Designing a nanobody against a LUD domain-containing protein

The target was a LUD domain-containing protein from Neptuniibacter, and the sequence used may represent a single domain of it.

Target sequence: MEKLKRKLSLLNVPVYEIQEDSELTNVLYQHLDQLGEELVSAPLKLYFGTHNVDAATSDNQLNVIVFQTLLAVEESSILFVDKGVNDNINLLNVSHYSALIVQERNIVDSIEVALHRISSASGYYNNYMEIISPDSIPSNSIIIIKKD

Starting nanobody (VHH): QVQLVESGGGSVQAGGSLRLSCAASGNVSSLAAMGWFRQGPGKEREGVASINLYLGSTYYTDSVKGRFTISQDNAKNTIYLQMNSLKPEDTAMYFCAGGKYVVVGTLREEDFKYWGRGTQVTVSS

Computed backbone of the complex, before any changes:
Amino acid sequence: MEKLKRKLSLLNVPVYEIQEDSELTNVLYQHLDQLGEELVSAPLKLYFGTHNVDAATSDNQLNVIVFQTLLAVEESSILFVDKGVNDNINLLNVSHYSALIVQERNIVDSIEVALHRISSASGYYNNYMEIISPDSIPSNSIIIIKKD
Amino acid sequence: QVQLVESGGGSVQAGGSLRLSCAASGNVSSLAAMGWFRQGPGKEREGVASINLYLGSTYYTDSVKGRFTISQDNAKNTIYLQMNSLKPEDTAMYFCAGGKYVVVGTLREEDFKYWGRGTQVTVSS
């Protein structure tokens, strides 16, 4: 994962590491505080991108949409993001804060390995998937690597 | 389109214990949070405890910390509230609630869309 982290750093994409899911909230508060958001008094709302989330436009500055990545490519920092069952909702955009969870065990060396694993999956994922190059990661997104 | 059904209420003497259950059915994959609220006689409904169904993190109101424990059964779409060291002021109708998002550090009624009918808990001195 060192190549992945290096490339994201060069592109000014924030990357954090956690070991337990319970650390996610603290990382989100820390990051949003660094951006100067007035969130110390405002509740942090977490949505999950694999659920049927209404495209609400109310208090978007304090809303974080959490996505799981299916795979991340070490050499190129390309991400394969699980979009859930509703392809018509673009939840990964500049109008929302997003946290993309990358499991360390799902980091593969090359795009060829990633495509092989996707083609080898026996229909267990009927969800929509978005393939995102590191240059296309929205500016309000952070990457959270969950260590094994 | 989510149904919540509470059970486990009843009468108990002060210092006793009860365990409440809430089973969710219907479109349960839309739930990100579940929790417990209560309404005592002549009082406004207040939050008690909540759980993040995705990450497992919990939140408790101060009056129940250390005495109540919220938990979930991973396979059964069910949450529990273990209530220990019960006091007469815990007497209330207890409601299960379900929400489409998790609110960190607070427990507000407006963040929960789905509600059960409630189960009565009575603690006698």
């Amino acid at each position: 994962m060192e190549k992945l982290k290096r490339k994201l750093s060069l592109l000014n994409v924030p990357v954090y590491e956690i070991q337990e899911d319970s650390e996610l909230t603290n990382v989100l508060y820390q990051h949003l505080d660094q951006l100067g958001e007035e969130l110390v008094s405002a509740p942090l709302k977490l949505y999950f991108g694999t659920h049927n989330v209404d495209a609400a436009t109310s208090d978007n500055q304090l809303n974080v949409i959490v996505f799981q990545t299916l795979l991340a490519v070490e050499e190129s920092s390309i991400l394969f993001v699980d979009k859930g069952v509703n392809d018509n909702i673009n939840l990964l955009n500049v109008s929302h804060y997003s946290a993309l969870i990358v499991q360390e065990r799902n980091i593969v060396d090359s795009i060829e390995v990633a495509l092989h694993r996707i083609s080898s999956a026996s229909g267990y994922y009927n969800n929509y998937m978005e393939i995102i190059s590191p240059d296309s990661i929205p500016s309000n997104s952070i990457i959270i690597i969950k260590k094994d | 389109q989510v149904q919540l059904v509470e059970s486990g209420g009843g009468s108990v003497q002060a210092g006793g214990s009860l365990r409440l259950s809430c089973a969710a059915s219907g479109n349960v994959s839309s739930l990100a949070a579940m929790g417990w609220f209560r309404q005592g006689p002549g009082k406004e409904r207040e939050g008690v405890a909540s759980i993040n169904l995705y990450l497992g993190s919990t939140y408790y109101t101060d009056s129940v910390k250390g005495r109540f424990t919220i938990s979930q059964d991973n396979a059964k779409n069910t949450i529990y509230l273990q209530m220990n060291s019960l006091k007469p002021e815990d007497t209330a109708m207890y409601f299960c609630a379900g929400g489409k998002y998790v609110v960190v550090g607070t427990l507000r009624e407006e963040d929960f869309k789905y509600w059960g009918r409630g189960t009565q808990v009575t603690v006698s001195s």

Residues are numbered sequentially along each chain, not by an antibody convention. The target site comprised a strand from Lys45 to Phe48, the loop residues Pro43, Leu44 and His51, and the helical residues Asp21, Ser22, Leu24, Thr25 and Tyr29. At the start, the binder's CDR3 ran along the strand, CDR2 reached Phe48 and the helical patch, and CDR1 lay by Phe48 and His51.

All structures and binding outcomes here were estimated by computation, and none was measured. Each candidate was made from, and compared with, the best design so far, called the reference.

1. Leu31→Asn + Val104→Phe in the binder was predicted to weaken binding greatly. Binder Leu31 had only grazed target His51, but Val104 in CDR3 had nestled among target Thr25, Tyr29, Leu44 and Leu46, its backbone hydrogen-bonded to that of Leu44. The candidate could not be placed reliably on the target. Phenylalanine may have been too large for that space, although its effect was not isolated.

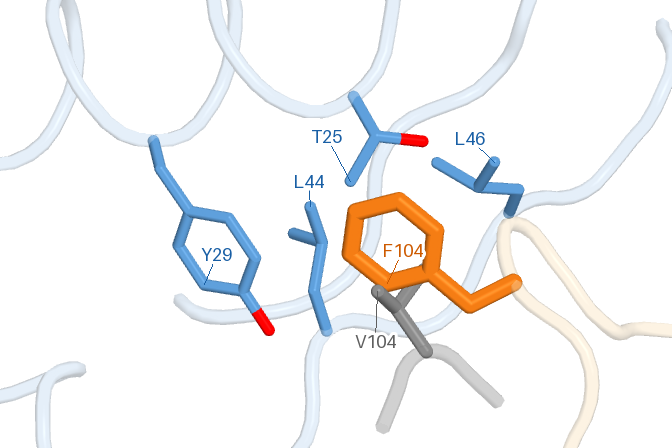
Val104→Phe laid onto the reference pose, with the old side chain gray, the new one orange, and target Thr25, Tyr29, Leu44 and Leu46 blue. In every panel, a dashed line is a polar contact in that particular model; the description keeps to bonds found in a majority of the models.

2. Modelling suggested that Tyr54→Arg + Tyr101→His + Asp111→Glu severely hindered recognition of the target. Binder Tyr54 had rested on target Phe48 and binder Tyr101 on target Lys45 and Tyr47, while binder Asp111 had just reached Lys45. No dependable pose emerged. Disturbing both aromatic contacts plausibly cost more than lengthening the acidic side chain.

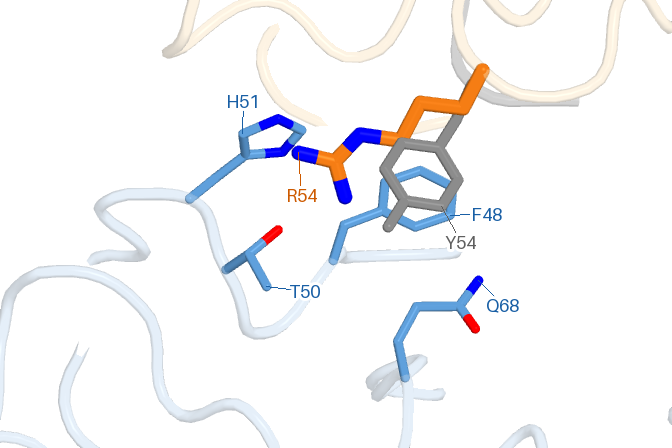
Tyr54→Arg laid onto the reference pose, with target Phe48, Thr50, His51 and Gln68.

3. The computed binding call for Leu31→Ile + Met34→Leu + Asn52→Leu was a loss. In the binder, Leu31 had brushed target His51, Asn52 had brushed target Leu46 and Phe48, and Met34 had made no lasting contact. The new placement was uncertain, and such light contacts did not explain the result.

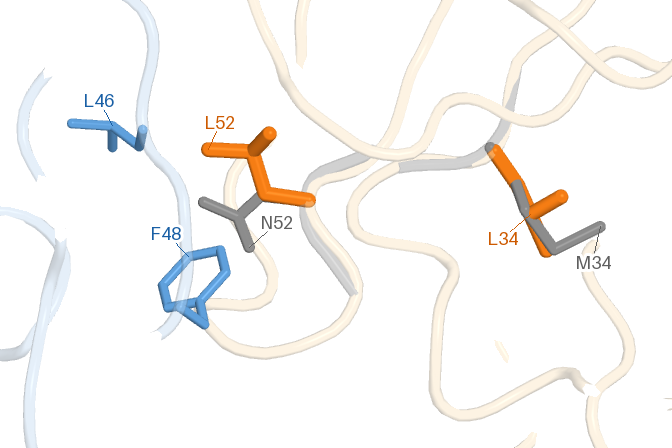
Asn52→Leu + Met34→Leu laid onto the reference pose, with target Leu46 and Phe48.

4. With Asn52→Asp + Val102→Ile, the predicted affinity fell sharply. Binder Val102 had formed a backbone-to-backbone hydrogen bond with target Leu46, which isoleucine could in principle keep, yet no convincing complex was found. Its extra bulk may have interfered, or a charge at binder position 52 may have suited the nonpolar target Leu46 and Phe48 poorly.

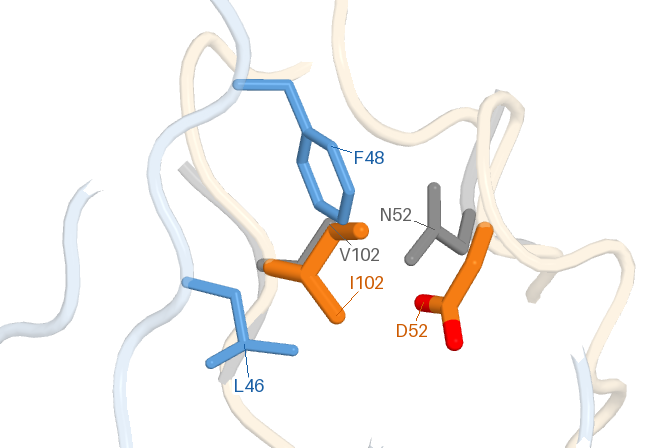
Val102→Ile + Asn52→Asp, with target Leu46 and Phe48.

5. Ala32→Val + Asp111→Gln was expected to weaken binding greatly. Binder Ala32 in CDR1 had sat against target Phe48, and binder Asp111 had lain at the fringe of target Lys45. The candidate had no reliable pose. Crowding by valine and loss of a weak charge attraction were both possible causes. The starting design remained the reference.

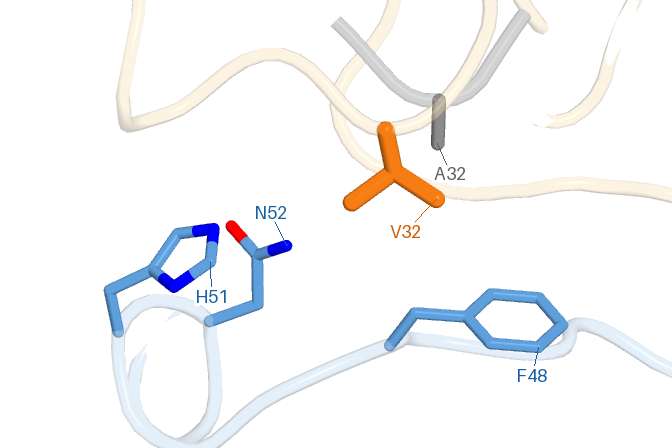
Ala32→Val, with target Phe48, His51 and Asn52.

6. Modelling suggested that Ser30→Asn + Lys100→Pro + Leu107→Ile enhanced recognition, and this candidate became the reference. Binder Asn30 lightly touched target His51, where serine had made no steady contact. Binder position 100 gave up a salt bridge to target Asp54, leaving proline to graze target Asn52, and position 107 stayed off the interface. Proline restricts the backbone and may have steadied CDR3, but no single mutation could be credited.

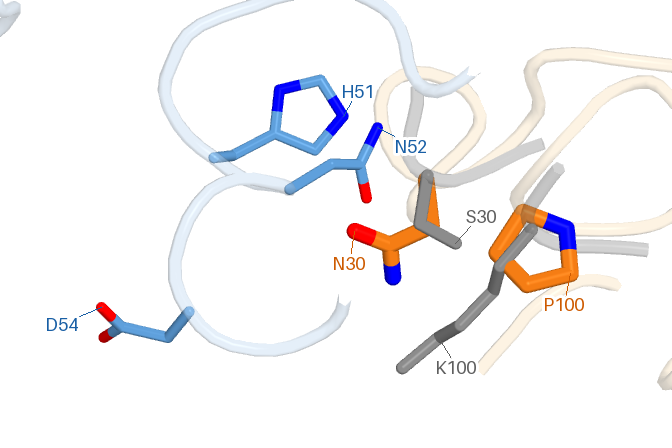
Lys100→Pro + Ser30→Asn, with target His51, Asn52 and Asp54.

7. For Val102→Glu + Val104→Tyr, the predicted result was a loss of binding strength. Binder Val102 had paired with the backbone of target Leu46 and leaned on Phe48, while binder Val104 had occupied the space between the target's helix and strand. No trustworthy pose resulted. A charge beside nonpolar residues, or a large ring in place of valine, could have upset this pairing.

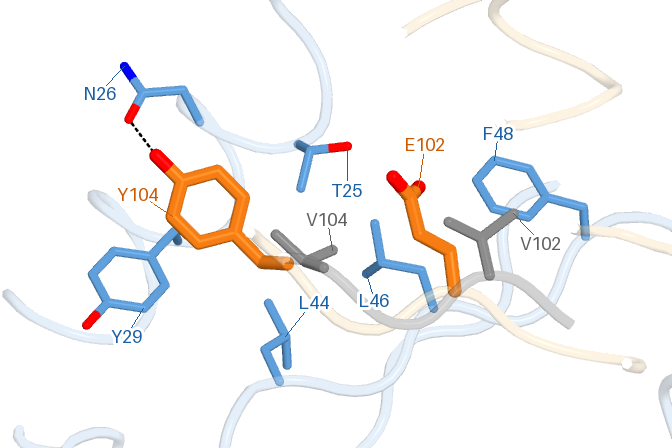
Val104→Tyr + Val102→Glu, with target Thr25, Tyr29, Leu44, Leu46 and Phe48.

8. With Tyr54→His + Ser57→Asn, the predicted affinity rose greatly, and both CDR2 mutations entered the reference. Binder His54 lay against target Phe48, as tyrosine had. Binder Ser57 had made no steady contact, whereas Asn57 rested on target Ser22 and hydrogen-bonded to its backbone and to Thr25. The longer amide side chain, able to donate and accept hydrogen bonds, offered a likely explanation, though histidine may also have contributed.

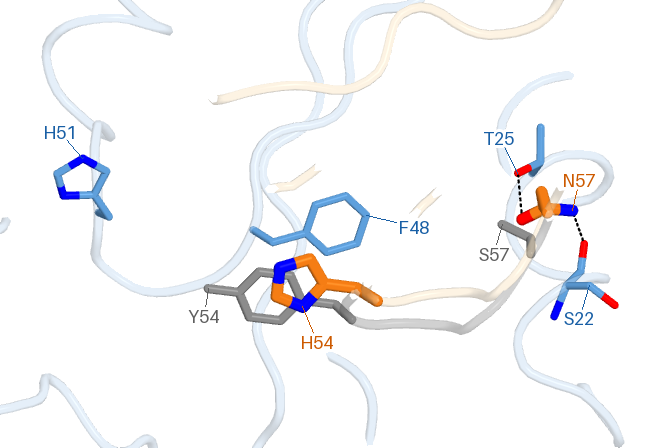
Tyr54→His + Ser57→Asn, with target Ser22, Thr25, Phe48 and His51.

9. Asn30→Ser + Asn57→Ser in the binder was predicted to weaken binding. In the reference, Asn30 had now been packed against target His51 and hydrogen-bonded to it, while Asn57 had engaged target Ser22 and Thr25. Neither serine kept a steady contact, probably for lack of reach. This supported the asparagines as a pair, without separating their contributions, and both stayed.

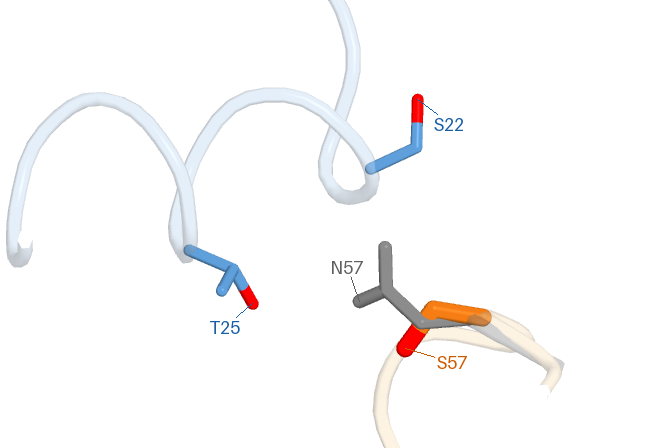
Asn57→Ser, with target Ser22 and Thr25.

10. The calculations suggested that Asn52→Leu + Leu55→Asn + Arg108→Lys strongly hindered recognition. Binder Asn52 and Leu55 had both pressed on target Phe48, and Leu55 had also met target Asp21 and Leu24. Binder Arg108 had sat near the like-charged target Lys45, and lysine retained that charge. The complex could not be modelled with confidence. Lost nonpolar packing at position 55 was one possible cause, and Asn52→Leu had also featured in candidate 3.

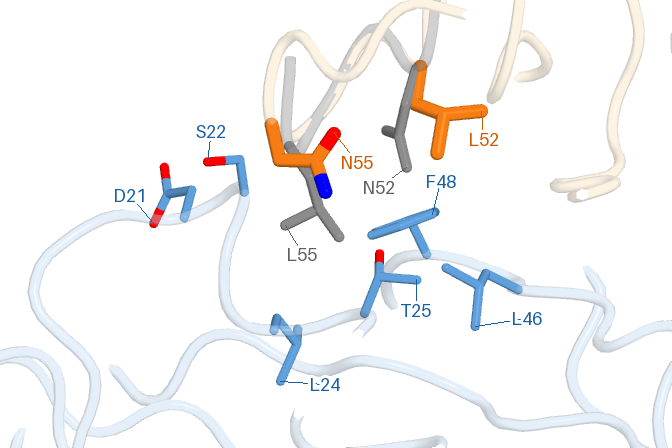
Leu55→Asn + Asn52→Leu laid onto the reference pose, with target Asp21, Leu24, Leu46 and Phe48.

11. The computed binding call for Ala32→Val + Tyr101→Asp was a large loss. Binder Ala32 had only skimmed target Phe48 in this reference, while binder Tyr101 had covered target Lys45 and Tyr47. No secure placement was found. Aspartate might attract the lysine, but probably could not replace the ring's broad surface. Ala32→Val, shared with candidate 5, was also suspect.

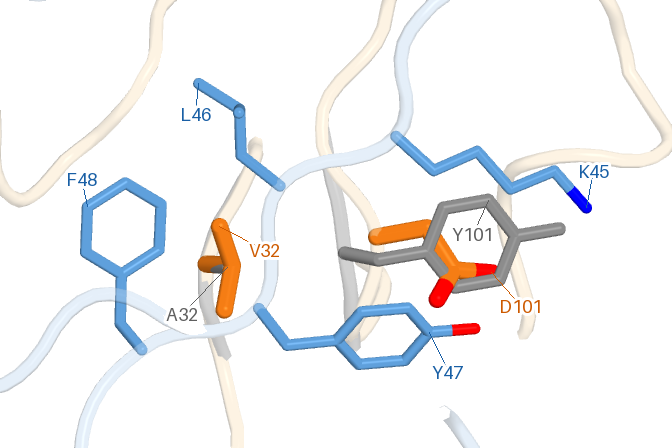
Tyr101→Asp + Ala32→Val laid onto the reference pose, with target Lys45, Leu46, Tyr47 and Phe48.

12. With Asn57→Ser + Tyr101→Trp, the modelled affinity fell steeply. The binder lost the amide that had bonded to target Ser22 and Thr25, and a larger ring replaced the tyrosine that had lain on target Lys45 and Tyr47. The pose was left unresolved. Tryptophan may have fitted poorly, but Asn57→Ser had already accompanied a loss in candidate 9.

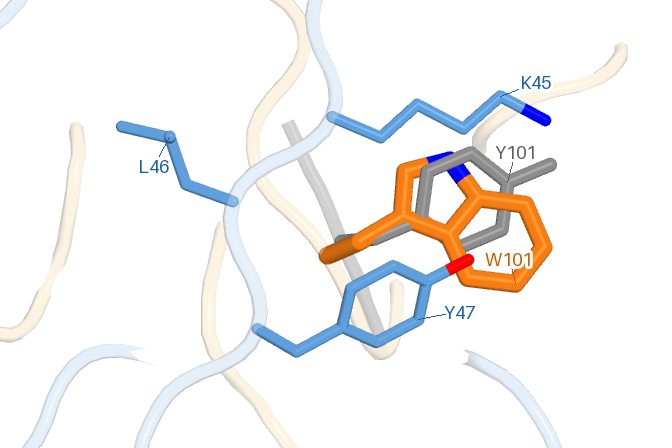
Tyr101→Trp, with target Lys45, Leu46 and Tyr47.

13. Leu55→Val + Val102→Glu + Val104→Ile was expected to weaken binding greatly. These mutations shortened the binder side chain that had met target Asp21, Leu24 and Phe48, charged the residue paired with target Leu46, and enlarged the one beside target Tyr29. No reliable complex emerged. Any of them could have spoiled the fit, so isoleucine could not be judged alone.

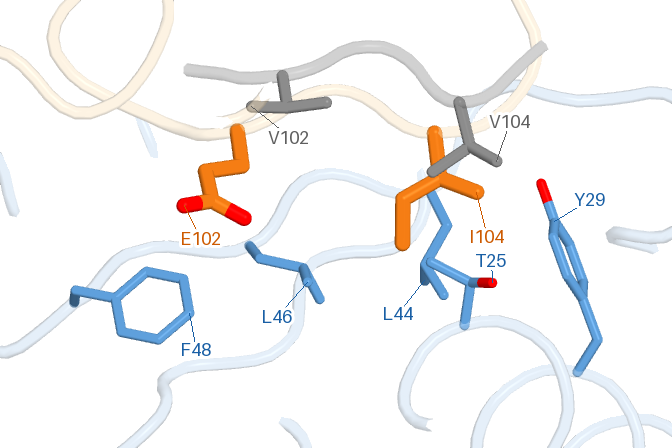
Val104→Ile + Val102→Glu, with target Thr25, Tyr29, Leu44, Leu46 and Phe48.

14. Modelling suggested that Pro100→Phe + Arg108→Thr left recognition about the same, and the reference was kept. Binder Phe100, like proline, made only glancing contact with target Tyr47 and Asn52. Binder Thr108 removed the positive charge near target Lys45 and made no steady contact. Both positions appeared tolerant, arguing against a strict need for proline, though opposing effects could have cancelled.

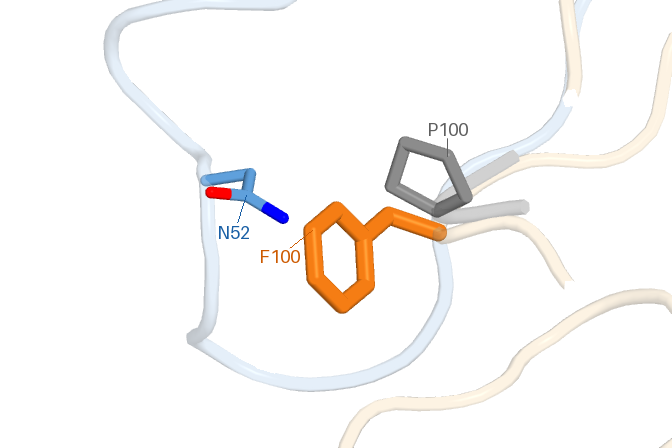
Pro100→Phe, with target Asn52.

15. For Leu55→Val + Val103→Asn + Val104→Trp, the predicted result was a large loss of binding strength. Binder Val103 had lain against target Pro43 and Lys45, and binder Leu55 and Val104 had each bridged the target's helix and strand. The candidate found no convincing pose. Shrinking one nonpolar side chain, making another polar and greatly enlarging a third probably disrupted that packing.

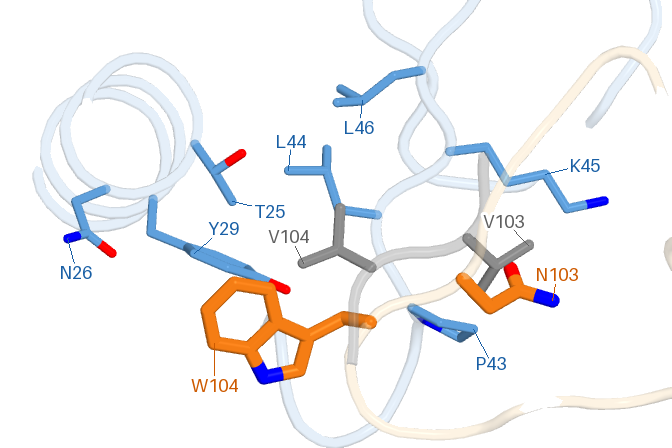
Val104→Trp + Val103→Asn laid onto the reference pose, with target Thr25, Tyr29, Pro43, Leu44, Lys45 and Leu46.

16. With Leu55→Phe + Asn57→Met + Val102→Asp, the predicted affinity fell sharply, and the binder shifted on the target. Its Phe55 now met target Gln68, Leu70, Asp82 and Tyr124, and its Met57 also met Tyr124. Binder Asp102 hydrogen-bonded to target Gln103 and Asn106 instead of Leu46, and binder Val103 lost target Lys45. The new contacts apparently did not make up for those at the original site.

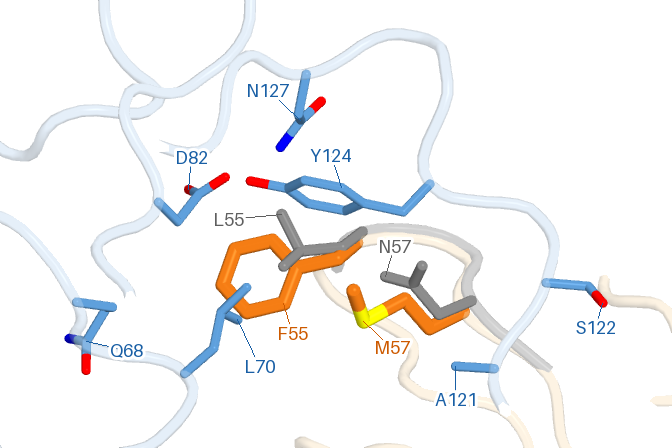
Leu55→Phe + Asn57→Met, with the reference binder laid onto the candidate's pose, beside target Gln68, Leu70, Asp82 and Tyr124.

17. Thr106→Ser + Lys113→Asp in the binder was predicted to strengthen binding, and this candidate became the reference. Neither CDR3 position touched the target steadily before or after, so the contacts did not explain the gain. An effect on loop shape or overall charge was conceivable.

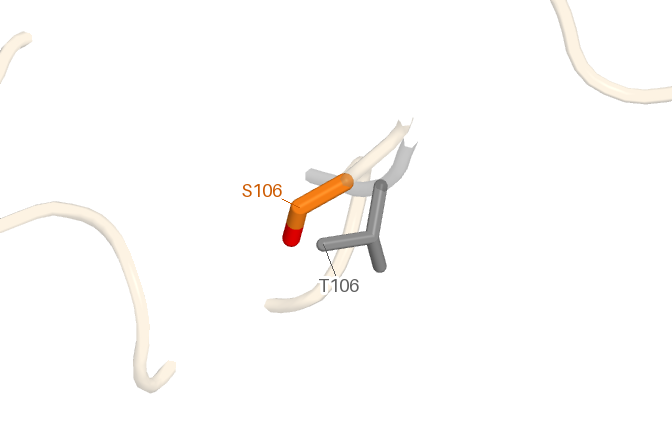
Thr106→Ser, with no target residue near enough to be drawn.

18. The calculations suggested that Ser29→Asp + Leu55→Asp strongly hindered recognition. Binder position 29 merely exchanged a faint contact with target His51 for one with Thr50. Binder Leu55 had packed against target Asp21, Leu24 and Phe48 and shared a backbone hydrogen bond with Ser22. Asp55 instead hydrogen-bonded to target Thr25, while binder Asn57 lost its own bond to that residue. The carboxylate seemed to sacrifice nonpolar packing and compete with its neighbour.

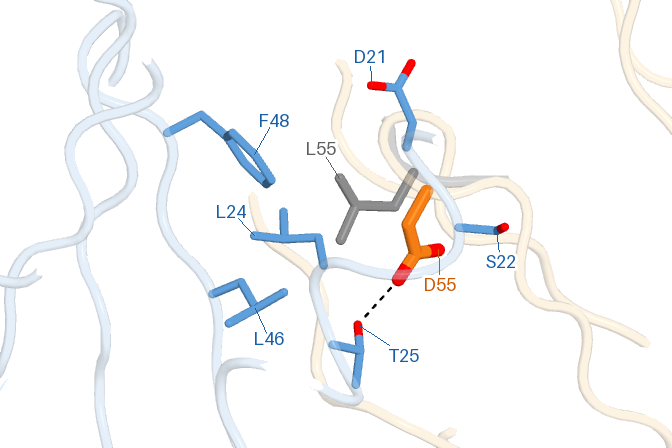
Leu55→Asp, with target Asp21, Ser22, Leu24, Thr25 and Phe48.

The best design overall was candidate 17, carrying Ser30→Asn + Tyr54→His + Ser57→Asn + Lys100→Pro + Thr106→Ser + Leu107→Ile + Lys113→Asp. It was predicted to bind far better than the starting nanobody, and its interface was modelled with confidence.

Final sequence: QVQLVESGGGSVQAGGSLRLSCAASGNVSNLAAMGWFRQGPGKEREGVASINLHLGNTYYTDSVKGRFTISQDNAKNTIYLQMNSLKPEDTAMYFCAGGPYVVVGSIREEDFDYWGRGTQVTVSS

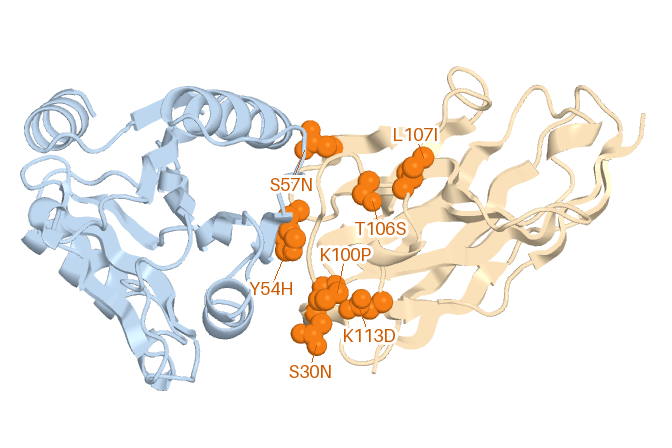
The whole final complex, with the target pale blue, the binder pale orange and the side chains that differ from the start as orange spheres.

The predictions favored a binder that held this target through CDR3 and CDR2. In CDR3, they favored tyrosine at 101, against target Lys45 and Tyr47, followed by compact nonpolar valines. Val102 and Val104 paired with the backbone of target Leu46 and Leu44, Val103 covered target Pro43 and Lys45, and the Val104 side chain fitted beside target Thr25 and Tyr29. In CDR2, they favored a ring such as histidine at 54 against target Phe48, leucine at 55 across target Asp21, Leu24 and Phe48, and asparagine at 57 to hydrogen-bond with target Ser22 and Thr25.

The predictions disfavored candidates with larger side chains at binder positions 32 or 104, acidic ones at 102, polar ones at 55 or 103, or replacements for binder Asn52, Asn57 or Tyr101. Even valine or phenylalanine at 55 appeared only in losses. There seemed more room for change at binder positions 100, 106, 107, 108 and 113, outside the core of the interface. Because every candidate combined mutations, these preferences for individual positions remained inferences.